User: The target is a FlgN family protein from Burkholderia.

Target sequence: MTRKEAFSRMLAGLEADRSRCEELRGLLEQQFDAALRRDGSLLMAAGSAIRALVQALGTSHEARRQCARVLAAPKRPASMSELCALLRGAARDALTLEWQSFDALMCECRRLNQRNATVLMSQFEIVQRVLHGESDTYVHP

Starting nanobody, numbered sequentially along its chain: QLQLVESGGGLVQAGGSMRLSCAASRNIDSYFMGWHRQAPGKQRELVAKIGNYLIYYADSVKGRFTISRDNTKNTVYLQMNSLKVEDTAVYYCAAGPSTDDFDYWGQGTQVTVSS

The predicted pose of the binder on its target:
Amino acid sequence: MTRKEAFSRMLAGLEADRSRCEELRGLLEQQFDAALRRDGSLLMAAGSAIRALVQALGTSHEARRQCARVLAAPKRPASMSELCALLRGAARDALTLEWQSFDALMCECRRLNQRNATVLMSQFEIVQRVLHGESDTYVHP
Amino acid sequence: QLQLVESGGGLVQAGGSMRLSCAASRNIDSYFMGWHRQAPGKQRELVAKIGNYLIYYADSVKGRFTISRDNTKNTVYLQMNSLKVEDTAVYYCAAGPSTDDFDYWGQGTQVTVSS
């Protein structure tokens, strides 16, 4: 995989993950509403969809890490801020913008998941592990 | 530019069923898709929307309408059952990058429910 390919895949992956986080936010709101209404059917459906989506985010995170290694080689940046600093001009600006947009939505999803925690203890642990495990190795808030 | 074309509308008796289709001119994998409707003299209202995981229905159609998508055919469907005269409207397919923003719209297809 070339550096140009890694950059292109990273941008596409962040845009897809931004869309996934938009969807996750909607599902977390539906889950909360279902819990308040004691709607067991909707609660199960929302939970199943959330788990599938979180798994997709986890898979995308691994793919993004591989792109970052190629893009940064031989350097090993500790964060997305450091990775972006290795780039110049339009490439730097584009990656920074996409990352910031994705990161903001991810922070929102973490907050909503914590709100839902009292009703969904088993799911809370799984989702929080993925959302926090995506991590700080690229960017700290 | 994403283009959307609705089909399947027409005249149906109350209590009947109808299926609308929306063909997109390119890949819809990353789009939130929706159906809206506008009755004469009324504001356009959201009927249903669908992501790859998220599905939402307006209270007025919940249990009667089903939205679905086939990304391999770049097509979104609206199955409308137990139709009421109040469902008479022009139905629009829409697409956008977020759950609440629809940037692309079809021309609409008329659905008329007779009593």

Model: All structures and binding changes here are computed predictions, not laboratory measurements.

User: Does leucine in place of the binder's Gly51 strengthen its hold on the target?

Model: No, predicted binding gets much weaker, so the start remains the reference, the best design so far. Gly51, in the CDR2 loop, only grazes the target's Glu23. With leucine, the binder cannot be placed reliably, perhaps because there is little room for a side chain here.

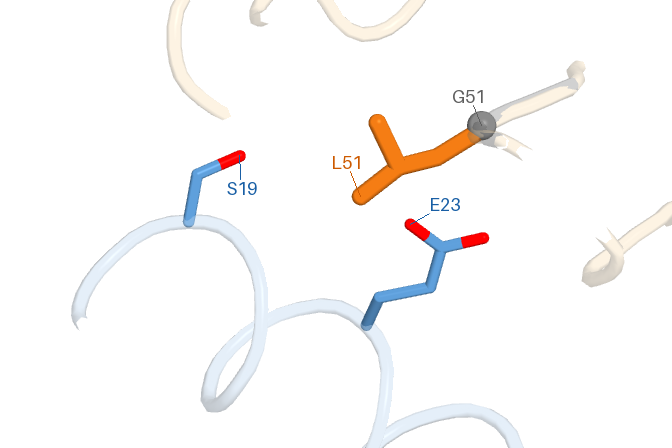
Leucine in place of Gly51, overlaid on the earlier pose, with the old residue gray, the new one orange and target Ser19 and Glu23 blue. These views use one predicted model apiece and draw its polar contacts as dashes; some don't hold up in repeat predictions, and the text doesn't count them.

User: Is lysine in place of Tyr53 better, worse or a tie?

Model: Far worse, by prediction. This CDR2 tyrosine rests against target Glu23, Ala52 and Leu53 and makes a backbone hydrogen bond to Glu23. The variant has no dependable pose. Although lysine's charge complements glutamate, its thin chain probably cannot replace a broad ring against these helices.

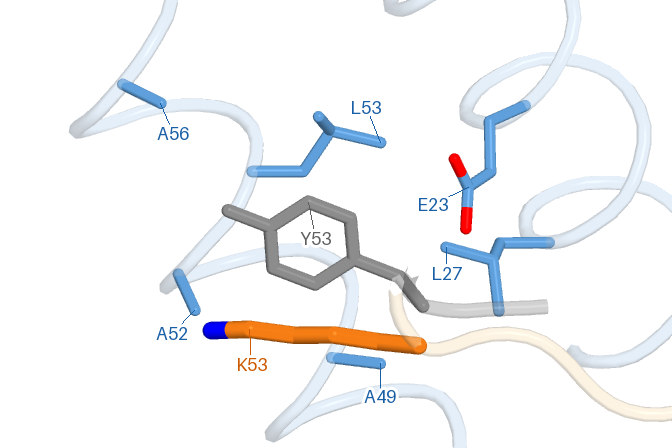
Lysine in place of Tyr53, overlaid on the earlier pose near target Glu23, Ala52 and Leu53.

User: Does asparagine in place of Gly51 make a tighter or looser binder than the reference?

Model: A much looser one is predicted. Glycine's light contact with target Glu23 again gives way to an uncertain pose. Both a polar and a hydrophobic replacement fare badly, suggesting that glycine's small size or backbone flexibility matters.

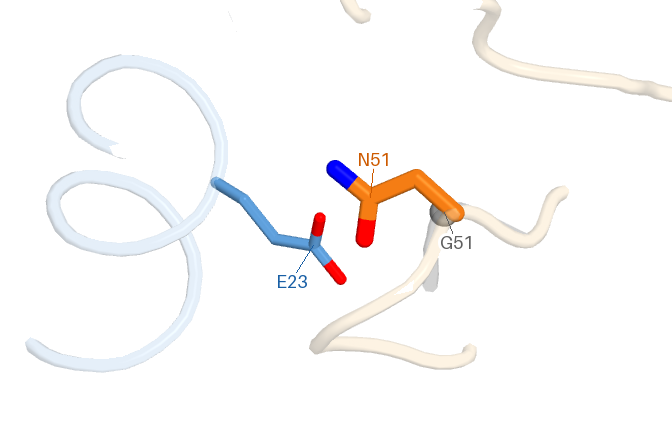
Asparagine in place of Gly51, overlaid on the earlier pose near target Glu23.

User: Is binding gained or reduced with valine in place of Thr99?

Model: Gained, in the prediction, and this becomes the reference. In CDR3, threonine brushes target Glu22, while valine brushes both Glu22 and Arg25. The binder's Asp100 also gains a salt bridge to Arg25. Trading a hydroxyl for a methyl group may settle the loop so those charges meet.

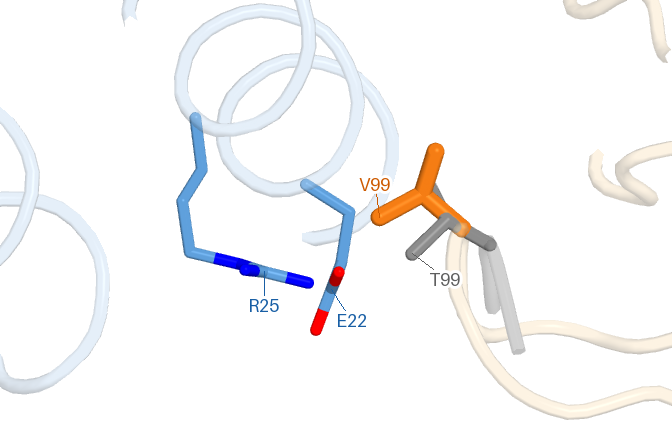
Valine in place of Thr99, with target Glu22 and Arg25.

User: Do lysine in place of Ser30 and valine in place of Leu54 together damage or benefit the interface?

Model: Predicted binding suffers badly. Ser30, in CDR1, lightly touches target Ser19. Leu54, in CDR2, lies against target Glu23, Gly26 and Leu27, with a backbone hydrogen bond to Glu23. The variant cannot be positioned confidently. Valine may be too short for that patch, but this round cannot separate the edits.

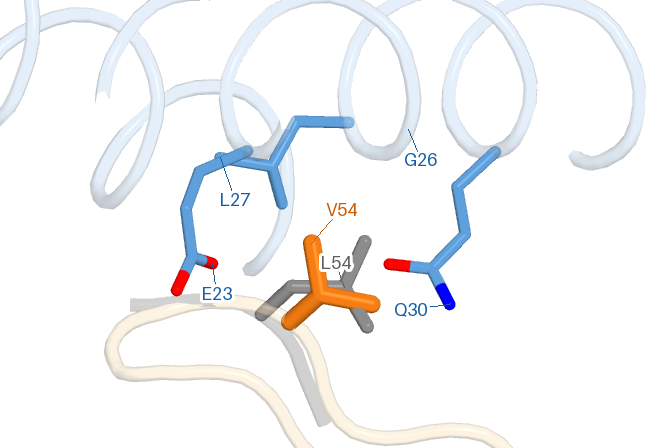
Valine in place of Leu54, with target Glu23, Gly26, Leu27 and Gln30.

User: How would you tag lysine in place of Tyr53 plus aspartate in place of Val99: better, worse or tie?

Model: Worse, by a large predicted margin. Tyrosine's packing and valine's light contacts give way to an unreliable pose. Lysine was already harmful alone. Aspartate might also be repelled by target Glu22, but its share is unknown.

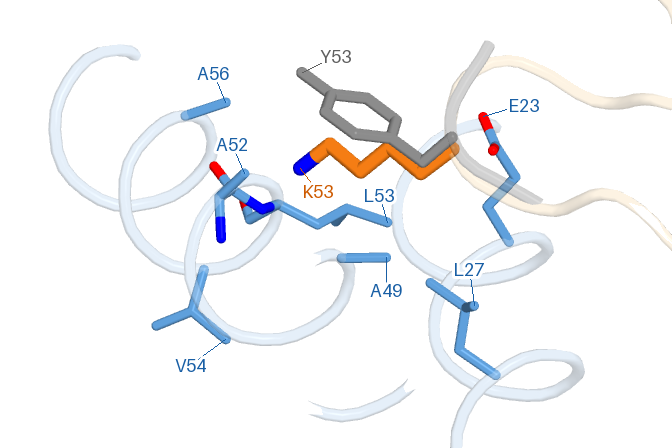
Lysine in place of Tyr53, overlaid on the earlier pose near target Glu23, Leu27, Ala52 and Leu53.

User: With threonine in place of Asp100, is binding tighter or looser?

Model: Far looser, as modelled. Asp100 gives CDR3 its salt bridge to target Arg25, which neutral threonine cannot form. That loss plausibly explains why no convincing pose emerges.

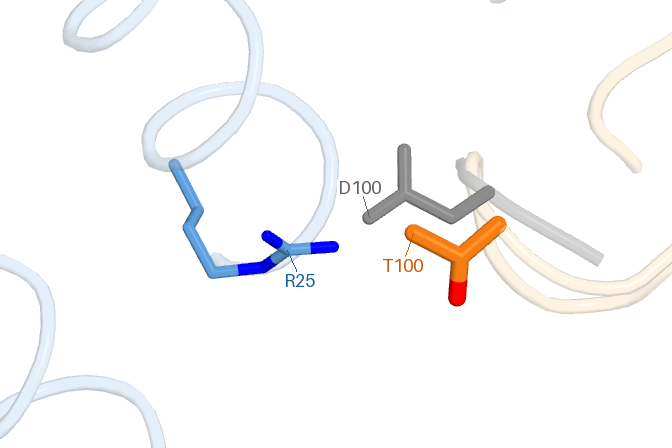
Threonine in place of Asp100, overlaid on the earlier pose near target Arg25.

User: Is binding gained or reduced with tryptophan in place of Asp100?

Model: Predicted binding is greatly reduced, and the pose is uncertain. An aromatic ring can stack against arginine, yet neither a large nor a small neutral residue substitutes here. Aspartate's charge pairing with target Arg25 seems to be what counts.

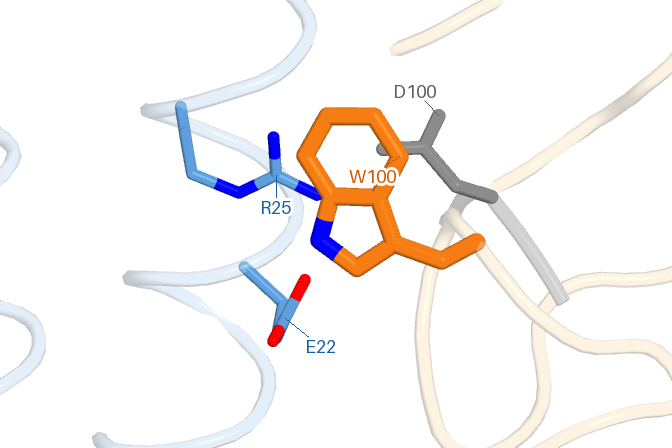
Tryptophan in place of Asp100, overlaid on the earlier pose near target Glu22 and Arg25.

User: Does phenylalanine in place of Leu54 damage the interface?

Model: No, binding is expected to stay about the same, and the reference keeps leucine. Phenylalanine preserves the backbone bond and the packing against target Glu23, Gly26 and Leu27, and also reaches Gln30. The patch appears to accept a larger hydrophobic group without rewarding it.

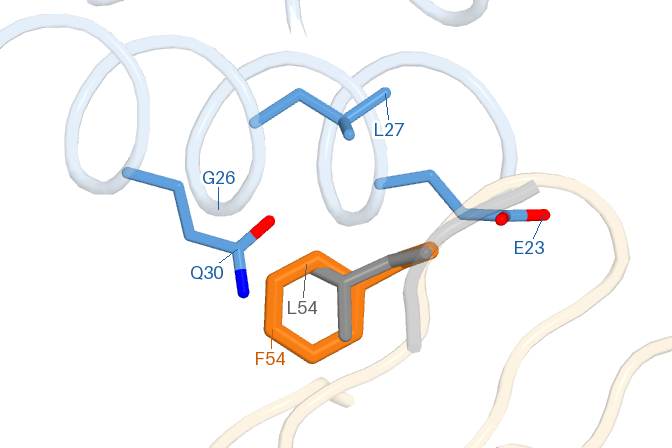
Phenylalanine in place of Leu54, with target Glu23, Gly26, Leu27 and Gln30.

User: Does threonine in place of Leu54 strengthen the hold?

Model: No, computed binding gets much weaker, with no trustworthy pose. Leucine and phenylalanine both cover target Gly26 and Leu27. Threonine is short and branches near the backbone, like the valine tried earlier, so it probably lacks the reach, and it is more polar too.

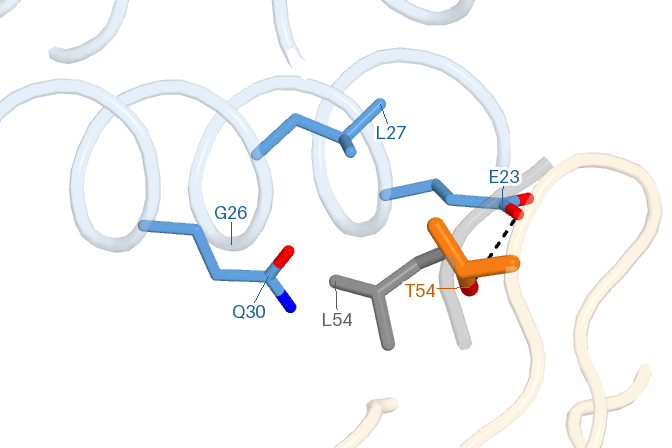
Threonine in place of Leu54, with target Glu23, Gly26, Leu27 and Gln30.

User: Is glycine in place of Ser98, with isoleucine in place of Val99, better, worse or a tie?

Model: Worse, according to the prediction. Both original CDR3 residues skim target Glu22 and Arg25. Afterwards, glycine skims only Glu22, and isoleucine Glu22, Glu23 and Gly26. The binder's Asp100 loses its salt bridge, suggesting that the loop shifts away from Arg25.

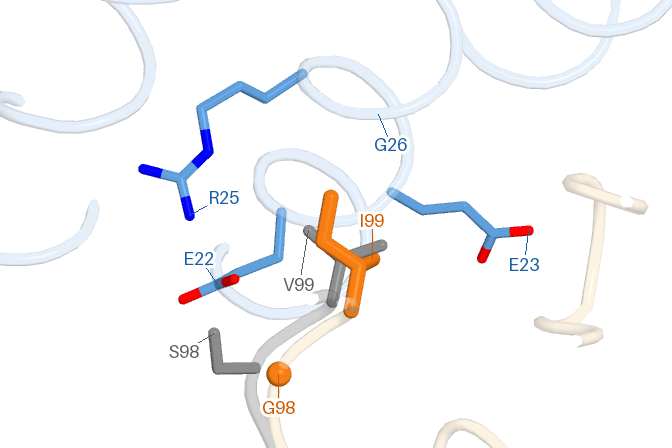
Glycine in place of Ser98 and isoleucine in place of Val99, with target Glu22, Glu23, Arg25 and Gly26.

User: Is the binder tighter or looser with only isoleucine in place of Val99?

Model: Neither; predicted affinity roughly matches the reference, so valine stays. Isoleucine keeps the light contacts with target Glu22 and Arg25 and adds one with Gly26. Binder Pro97 gains a backbone hydrogen bond to target Arg18, while binder Leu54 loses its packing against Glu23. The salt bridge survives, so the previous round's setback probably comes from glycine, alone or in combination.

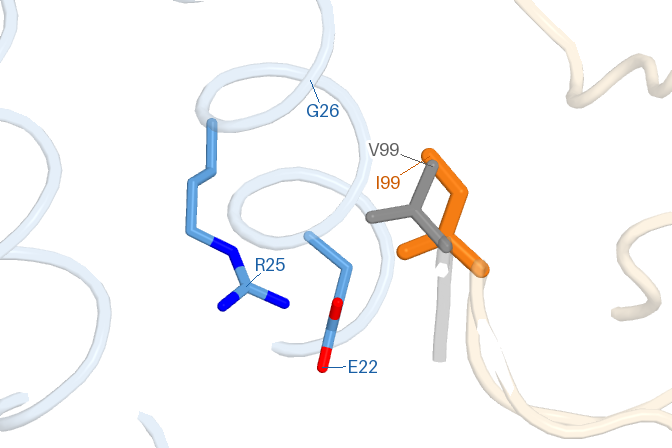
Isoleucine in place of Val99, with target Glu22, Arg25 and Gly26.

User: Is binding gained or reduced with lysine in place of Asn52?

Model: A gain is predicted, making this the reference. Either residue at this CDR2 position makes a backbone hydrogen bond to target Glu23. Binder Val99 gains one to target Glu22, while Tyr53 loses packing against target Ala52 and Leu54 against Glu23. These mixed changes do not clearly explain the gain.

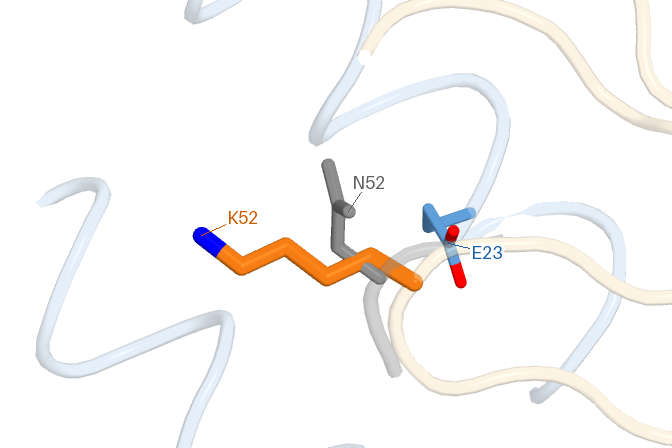
Lysine in place of Asn52, with target Glu23.

User: Do asparagine in place of Lys52 and arginine in place of Pro97 together damage or benefit the interface?

Model: They are expected to benefit it, and both carry forward. Asn52 keeps the backbone bond to target Glu23. In CDR3, proline only grazes target Glu22, whereas arginine forms a salt bridge with Glu15 and a backbone hydrogen bond to Arg18, despite that residue's like charge. Binder Ser30 gains a backbone bond to target Ser19, and Tyr53 again meets target Ala52. Only Arg97 distinguishes this design from the fourth round's, so it likely drives the advance.

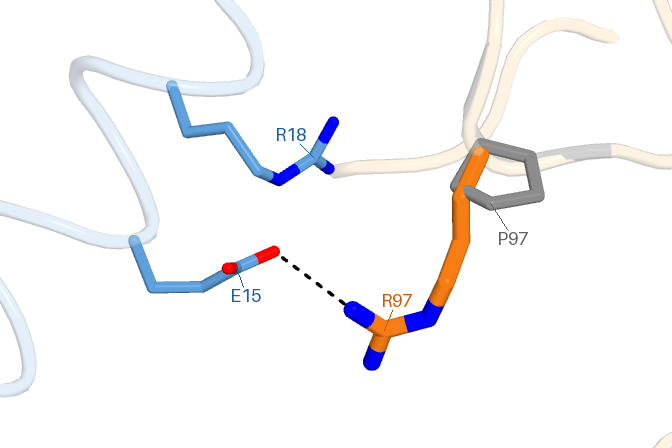
Arginine in place of Pro97, with target Glu15 and Arg18.

User: Does tyrosine in place of Ser30 strengthen the hold?

Model: Yes, predicted binding strengthens, and this becomes the reference. Serine's backbone bond to target Ser19 gives way to packing against Glu15, Ala16 and Ser19. The ring probably lets CDR1 cover helix surface that serine cannot reach.

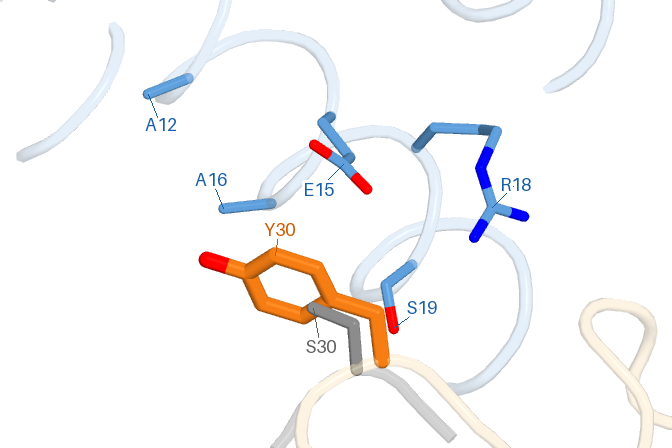
Tyrosine in place of Ser30, with target Glu15, Ala16 and Ser19.

User: Which design ranks best overall?

Model: This latest one, predicted to bind far better than the start. It carries tyrosine in place of Ser30, arginine in place of Pro97 and valine in place of Thr99.

Its sequence: QLQLVESGGGLVQAGGSMRLSCAASRNIDYYFMGWHRQAPGKQRELVAKIGNYLIYYADSVKGRFTISRDNTKNTVYLQMNSLKVEDTAVYYCAAGRSVDDFDYWGQGTQVTVSS

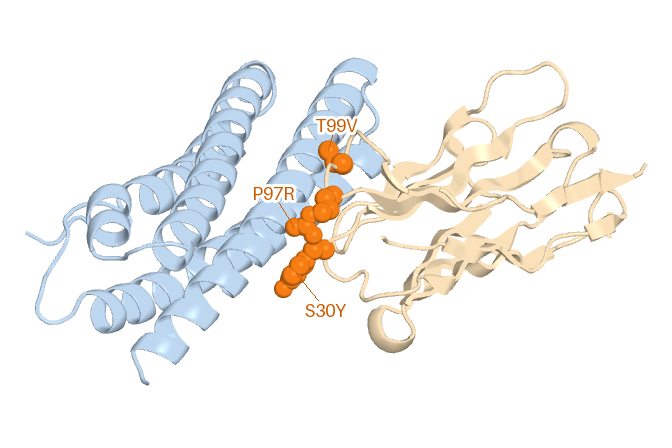
The final complex, with the target pale blue, the binder pale orange and side chains that differ from the start as orange spheres.

User: What does this target want from a binder?

Model: The predictions favor a CDR2 held by backbone hydrogen bonds, from residues 52 to 54 to target Glu23 and from Ile55 to target Gln30. That loop does best with glycine at 51, tyrosine at 53 and a large hydrophobic side chain, leucine or phenylalanine, at 54. In CDR1, they favor tyrosine at 30, alongside the unedited Phe32, which lies against target Glu22 and Glu23. In CDR3, they favor complementary charges, Arg97 for target Glu15 and Asp100 for target Arg25. Between these, Ser98 hydrogen-bonds to Arg25, and valine or isoleucine suits 99.

They argue against enlarging Gly51, putting lysine at 53, using short branched residues at 54, pairing glycine at 98 with isoleucine at 99, or removing the negative charge at 100.